The target is an isochorismatase-like domain-containing protein, and the sequence shown may be just one domain of it. The site lies mostly on its loops, and the binder is a helical minibinder of 71 residues.

Target sequence: MKQALLIIDIQNDYFPEGKNELHEADKALLKVNQLENSFLSEQKPIIYIQHIKHQLNADFFEAGTIGCELHPNLKVQEQSIIIEKHFPNSFLETELLRTLEKLEIEQLVICGMMTQMCVDSTTRAAKELGFQPVLISDATATKDLIFEEKKVLAENVQISFLSALKNFAQVLTADQFLQG

Starting binder: QSIFERLQRGELPELKQARSEEDFIARLRAELEAAGYKDVTPSDAKYLLRYALRNNPAFAAWYRENLEARR

Structure prediction before any mutation:
Amino acid sequence: MKQALLIIDIQNDYFPEGKNELHEADKALLKVNQLENSFLSEQKPIIYIQHIKHQLNADFFEAGTIGCELHPNLKVQEQSIIIEKHFPNSFLETELLRTLEKLEIEQLVICGMMTQMCVDSTTRAAKELGFQPVLISDATATKDLIFEEKKVLAENVQISFLSALKNFAQVLTADQFLQG
Amino acid sequence: QSIFERLQRGELPELKQARSEEDFIARLRAELEAAGYKDVTPSDAKYLLRYALRNNPAFAAWYRENLEARR
């Protein structure tokens, strides 16, 4: 089965001192690095998604800032595939689908940020487009959410969305994926 | 090569002219701005430096020996 690793929005603004720091983003990144090492060692495709906001004074991921750049600890190579997106769904108005078809990818292995937003939207789209998505649960991160002045802690946001996403993808930890 | 990749490998020799940690940060910000980044804060530079030090033991050793040990 031809697999590609899809790394969604691992960008500086989601990390400490960024404009939209996520809960335990560095722990998720360590798991992303494990997946990168495995895919590189097996010469399997890795695709990086970079979200860029082009409006002036964007709240985060503003074009031209350090905040919108891919995290320096990602194992990006000169030949790496990097796809810019402007919506939560990584397929929407991007080259992602065409790229996956050209590479003859059958299974999309998904990690990145945020669990309840870009990861959720992209995972559902991948399933509906006929890919066999695998979502790597501990290589994702989110933050506390607020709705009508009620706060849900990041851990509960994570659990809720991962539970729902089992209906669209196989949900595994990095260790479970790499062992099987 | 991007400035991030060069920093990670400790390949910014112009920054080795720095006399202090504060001077190093100011020079790194200037290099980032020269590369086209806007609104580069001291925190942006410190963030990148932190990962460069973690990821490159030789650069970290140089940094400690030349900028942290100077008194």

One stretch of the site runs from the target's Glu62 to Asn73 and includes the nonpolar Ile66 and Pro72. The rest comes from Asn12, the loop from Phe15 to Gly18, and Asp26. The binder meets this surface mainly with helix 4 and the loop before it. All structures here are predicted, and binding outcomes are computed from them, not measured.

## Step 1: N55S

The binder's Asn55, on helix 4, hydrogen-bonds to the target's Asn73, and N55S shortens it to serine. The sequence containing N55S is predicted to bind more tightly and becomes the running best.

Ser55 only grazes Asn73, while the binder's Tyr51 shifts its packing from the target's Pro72 to Asp26. The smaller neighbor may let the tyrosine settle differently, though the contacts do not establish the cause.

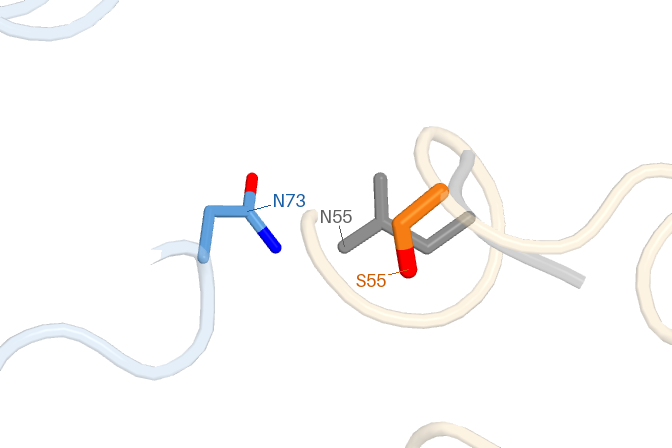
N55S beside the target's Asn73, with the old side chain in gray, the new one in orange and the target in blue. Only one of the repeated predictions is pictured each time, with dashes for its possible hydrogen bonds; the text follows the consensus of the predictions, so the two can differ.

## Step 2: Y47F

Y47F removes the hydroxyl from Tyr47, a helix 4 residue that hydrogen-bonds to the target's Asn12 and His71 and rests against Asn12 and Phe15. In the prediction, the variant performs about on par with the running best, so tyrosine stays.

Phe47 loses the hydrogen bonds but keeps the packing and extends it to the target's Glu17, His71 and Pro72. Either the hydroxyl contributes little, or the broader contact makes up for it.

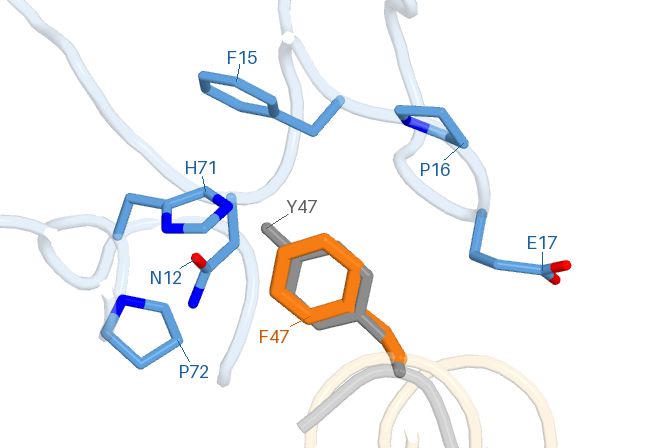
Y47F among the target's Asn12, Phe15, Glu17, His71 and Pro72.

## Step 3: K38Q and R50G

The binder's loop residue Lys38 forms a salt bridge with the target's Glu62, lies against Thr65 and shares a backbone hydrogen bond with Gly64. Arg50, on helix 4, pairs with the target's Glu17. Where K38Q and R50G are made together, predicted affinity falls steeply, and neither is kept.

The variant cannot be placed reliably on the target. Both edits remove a positive charge facing an acidic residue, and glycine also tends to destabilize helices. Either edit, or both, could be responsible.

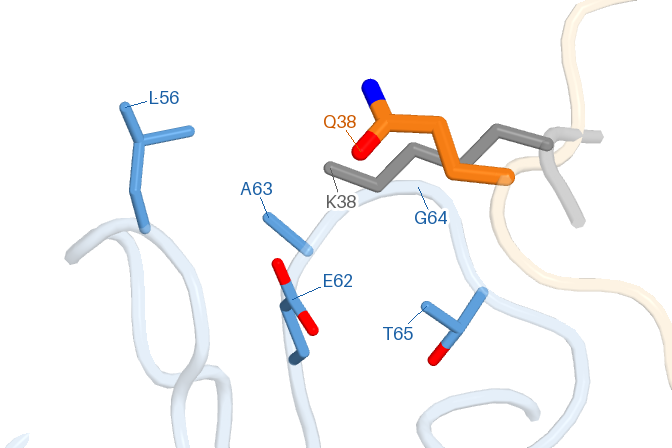
K38Q near the target's Glu62, Ala63, Gly64 and Thr65.

## Step 4: F4K

Phe4, on the binder's first helix, lies against the target's Ile66 and Glu69. F4K replaces its ring with a flexible, charged chain. Relative to the running best, the edit seems in the model to strongly disfavor complex formation, and Phe4 stays.

No dependable binding geometry emerges. Lysine might look like a partner for Glu69, but the lost nonpolar surface probably matters more, whether at the interface or within the binder's own fold.

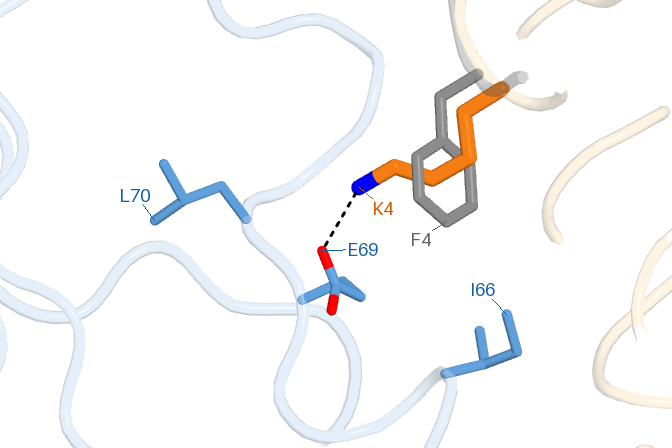
F4K with the target's Ile66, Glu69 and Leu70.

## Step 5: R50W

R50W puts a bulky, neutral ring in place of the binder arginine that forms a salt bridge with the target's Glu17. Following this edit, the modelled complex is less stable, and Arg50 is retained.

Trp50 loses the salt bridge and makes only glancing contact with the target's Asp26. A position within reach of acidic side chains plausibly suits a positive charge better than an aromatic group with little to lie against.

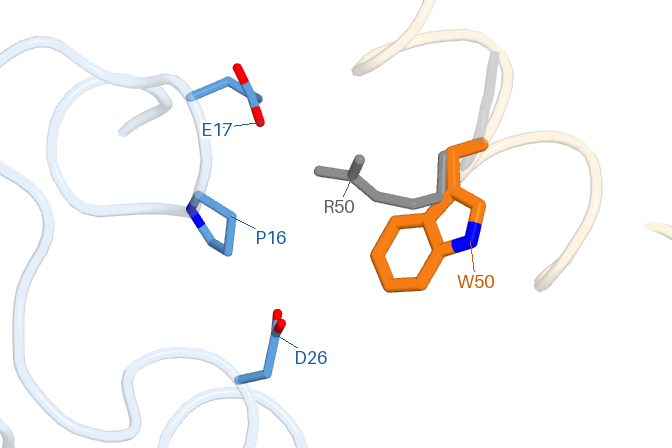
R50W with the target's Pro16, Glu17 and Asp26.

## Step 6: V40I

Val40, in the binder's loop, just brushes the target's Ile66, and V40I enlarges it by one carbon. The sequence containing V40I is predicted to bind far more loosely and is set aside.

The model finds no convincing placement, and valine's faint contact does not explain so large a loss. One possibility is that the loop is too tightly packed to accept extra bulk without changing shape.

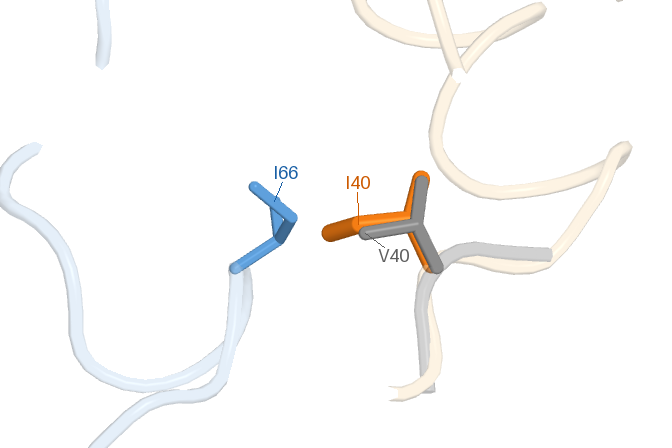
V40I near the target's Ile66, with the variant laid onto the earlier design's pose.

## Step 7: Y47L and R50K

Y47L replaces the binder tyrosine that contacts the target's Asn12, Phe15 and His71, while R50K replaces the arginine paired with Glu17. Against the target, this variant is predicted to perform better than the running best. Both edits are carried forward alongside N55S.

Leu47 sits against the target's Asn12 and Glu17, and Lys50 makes its salt bridge with Asp26 instead. Leucine preserves nonpolar bulk and lysine preserves charge, so the pair may offer similar chemistry with a better fit. Neither edit is tested alone, so the credit cannot be divided.

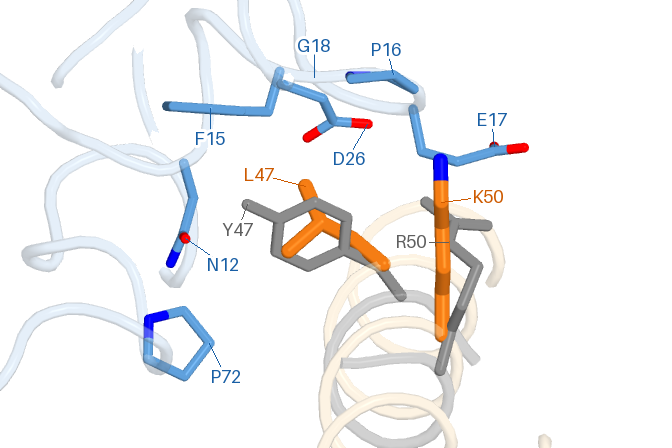
Y47L and R50K with the target's Asn12, Phe15, Pro16, Glu17 and Asp26.

## Step 8: F4M and A69R

F4M changes the binder ring lying on the target's Ile66 and Glu69, and A69R changes a residue near the binder's end that has no lasting target contact. Where both are made, computed affinity is roughly preserved, and the running best stands.

Met4 scarcely reaches Ile66, Arg69 finds no steady partner, and the binder's Tyr37 loses its packing against the target's Thr65. The contrast with lysine suggests that position 4 needs nonpolar character more than a ring, although an offsetting effect of A69R cannot be excluded.

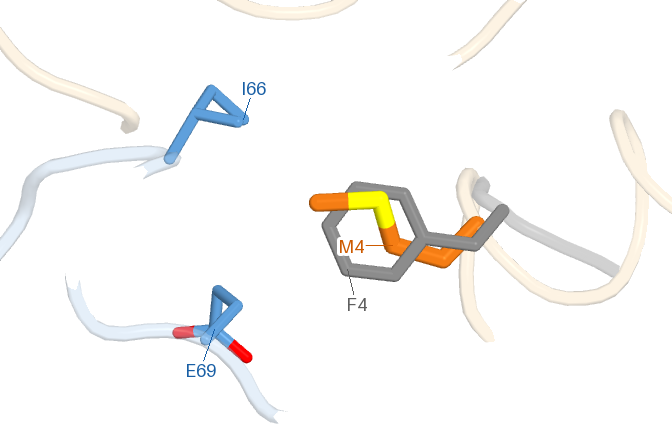
F4M beside the target's Ile66 and Glu69.

## Step 9: L47S

The binder's Leu47 rests against the target's Asn12 and Glu17, and L47S makes it small and polar. Relative to the running best, the edit is predicted to strongly disfavor complex formation, so leucine remains.

The variant has no trustworthy pose from which to read contacts. Since tyrosine, phenylalanine and leucine are all accommodated here, the likely requirement is a substantial nonpolar surface, which serine lacks.

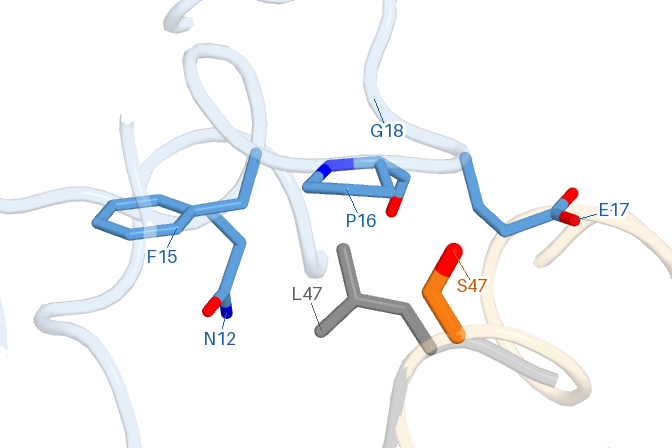
L47S overlaid on the earlier design's pose, with the target's Asn12, Phe15, Pro16 and Glu17.

## Step 10: D44E

Asp44, on the binder's helix 4, lies against the target's Ile66. D44E keeps the charge and adds a methylene group. Following this edit, the predicted complex is much less stable, and Asp44 stays.

Where the variant would sit is uncertain. With charge unchanged, length or shape is the probable cause: glutamate may not fit in the space beside Ile66. As with V40I, a chemically conservative edit can carry a large cost.

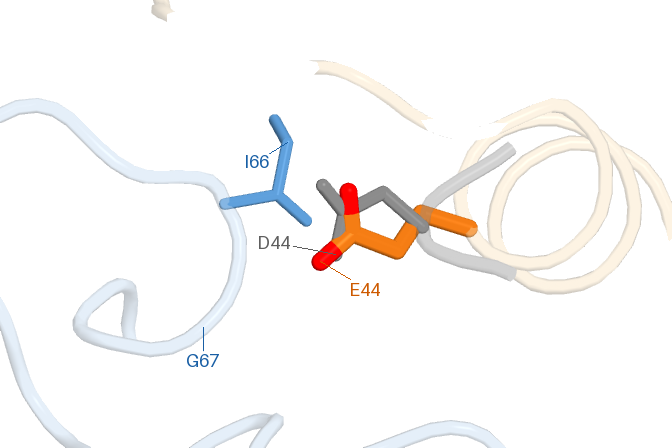
D44E next to the target's Ile66 and Gly67.

## Step 11: Y37R and L47H

Y37R replaces the binder's loop tyrosine, which covers the target's Thr65, Ile66 and Glu69. L47H replaces the leucine that meets the target's Asn12 and Glu17. The sequence containing both is predicted to bind far more loosely, and neither is kept.

No clear arrangement of the complex emerges. Each edit puts a more polar group at a packing position, where it may be costly to bury, but their separate effects are unknown.

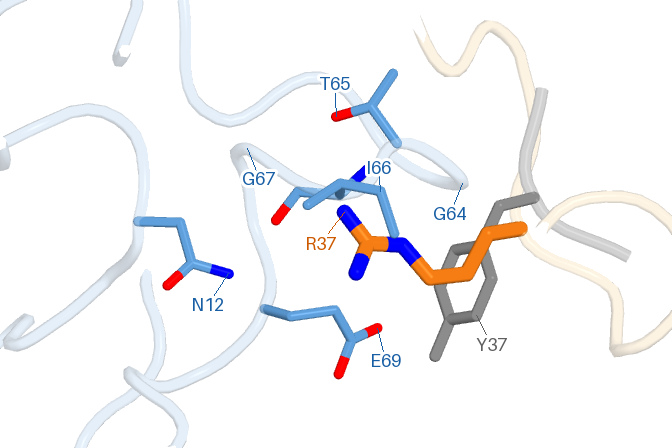
Y37R superimposed on the earlier design's pose, with the target's Thr65, Ile66 and Glu69.

## Step 12: S43Y

Ser43, early in the binder's helix 4, touches and hydrogen-bonds to the target's Glu17. S43Y moves its hydroxyl to the end of a large ring. The variant performs worse than the running best in the prediction and is dropped.

Tyr43 still touches Glu17 but loses the hydrogen bond. The binder's Leu47 also leaves Glu17, and its Tyr51 gives up the target's Asp26 for Pro72. The ring probably displaces helix 4, and a new hydrogen bond from the binder's Tyr37 to the target's Glu69 apparently does not compensate.

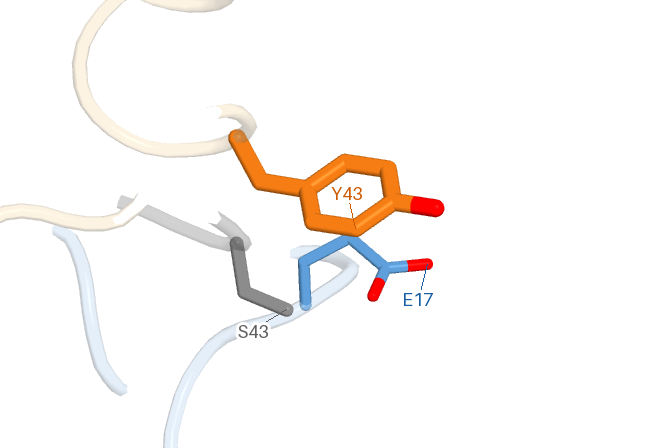
S43Y beside the target's Glu17.

## Step 13: S55N

The binder's Ser55 hardly reaches the target's Asn73. S55N restores the starting asparagine, now in the company of Leu47 and Lys50. With this edit, predicted affinity climbs, and the variant becomes the running best.

Asn55 hydrogen-bonds to Asn73 again. On the binder's first helix, Phe4 moves from the target's Ile66 and Glu69 to Pro72, and Gln8 loses a hydrogen bond to that proline's backbone. The restored bond cannot be the whole explanation, because serine ranks higher in step 1. The preference at position 55 seems to depend on the residues at 47 and 50.

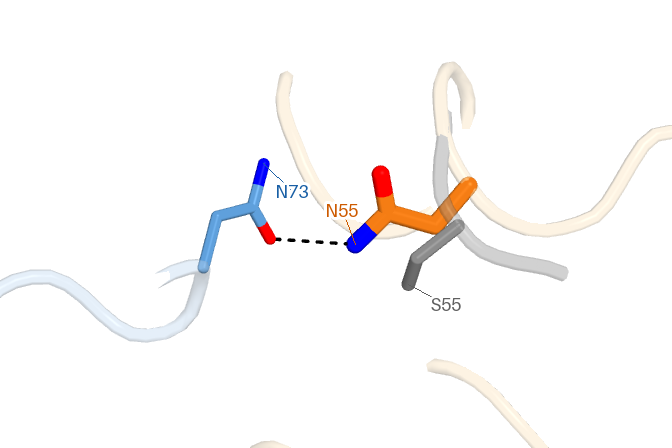
S55N beside the target's Asn73.

## Step 14: Y51F

Tyr51, on the binder's helix 4, hydrogen-bonds to the target's Asp26 and lies against Asp26 and His71. Y51F removes only its hydroxyl. Relative to the running best, the edit is computed to strongly disfavor complex formation, so tyrosine stays.

Phe51 touches the target's His71 and Pro72 but loses Asp26. The binder's Phe4 regains Ile66 and Glu69 on the target, and its Lys50 pairs with Glu17, without making up the loss. This points to the hydroxyl as an anchor, in contrast to position 47, where the same edit makes little difference.

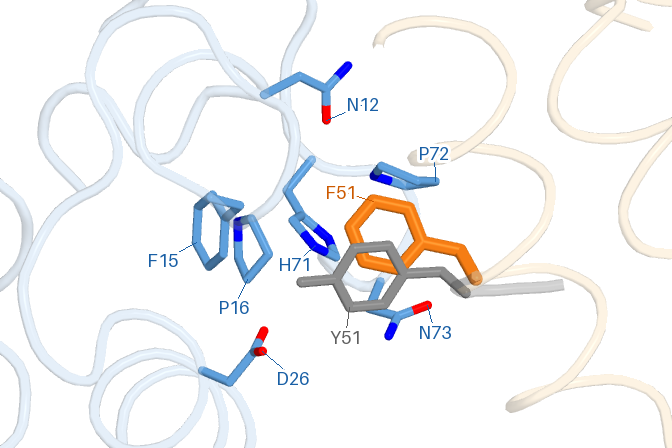
Y51F with the target's Asp26, His71, Pro72 and Asn73.

## Step 15: Y51D

Y51D swaps the same tyrosine, with its contacts to the target's Asp26 and His71, for a short acidic side chain. Following this edit, the modelled complex is far less stable, and Tyr51 is retained.

Asp51 touches the target's Pro72 instead. The binder's Phe4 again meets Ile66 and Glu69 on the target, and its Ser43 loses packing against Glu17. Both replacements at position 51 forfeit the bond to Asp26, a likely shared cause, and aspartate may add charge repulsion.

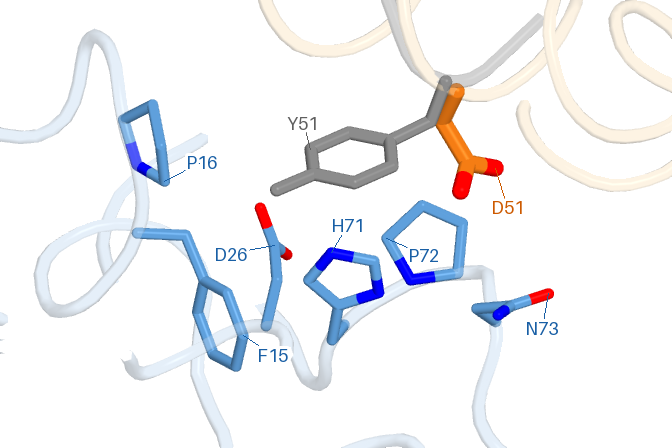
Y51D with the target's Asp26, His71, Pro72 and Asn73.

## The overall best design

The best design is the one from step 13. It differs from the start only by Y47L and R50K, since position 55 returns to asparagine, and it is predicted to bind far better, with a confidently modelled interface.

Final binder: QSIFERLQRGELPELKQARSEEDFIARLRAELEAAGYKDVTPSDAKLLLKYALRNNPAFAAWYRENLEARR

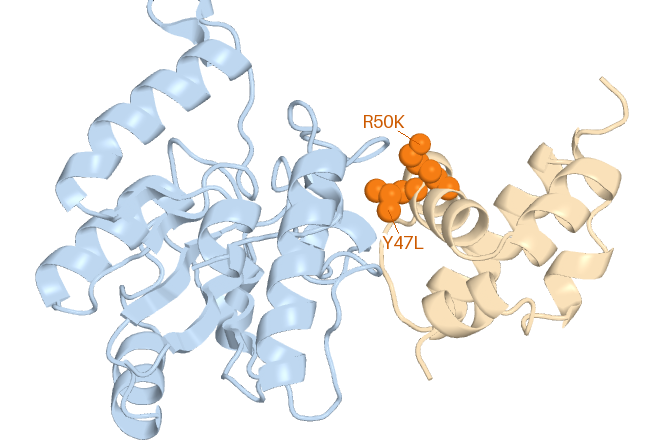
The whole final complex, with the target in pale blue, the binder in pale orange and the side chains changed by Y47L and R50K as orange spheres.

## What this target wants from a binder

The predictions favor a helix 4 that combines nonpolar packing with partners for the target's acidic residues. They favor tyrosine at position 51, to hydrogen-bond to the target's Asp26, and a small hydrogen-bonding serine at 43, facing Glu17. Position 47 does well with nonpolar bulk and position 50 with a positive charge, leucine and lysine being the best pair tried. That charge has no fixed partner: in the final model, the binder's Lys50 rests on the target's Pro16, while its Arg54 forms the salt bridge to Asp26. In this setting, asparagine is preferred at 55, opposite the target's Asn73.

Elsewhere, the favored design surrounds the target's Ile66 with the binder's Leu32, Tyr37, Asp44 and Leu48, pairs its Lys38 with the target's Glu62, and keeps position 4 nonpolar. The evidence here is uneven, since positions 32 and 48 are never varied, and 37 and 38 change only alongside other edits.

The predictions argue against lysine at binder position 4, serine at 47, large rings at 43 or 50, even slightly longer side chains at 40 or 44, and losing the tyrosine hydroxyl at 51.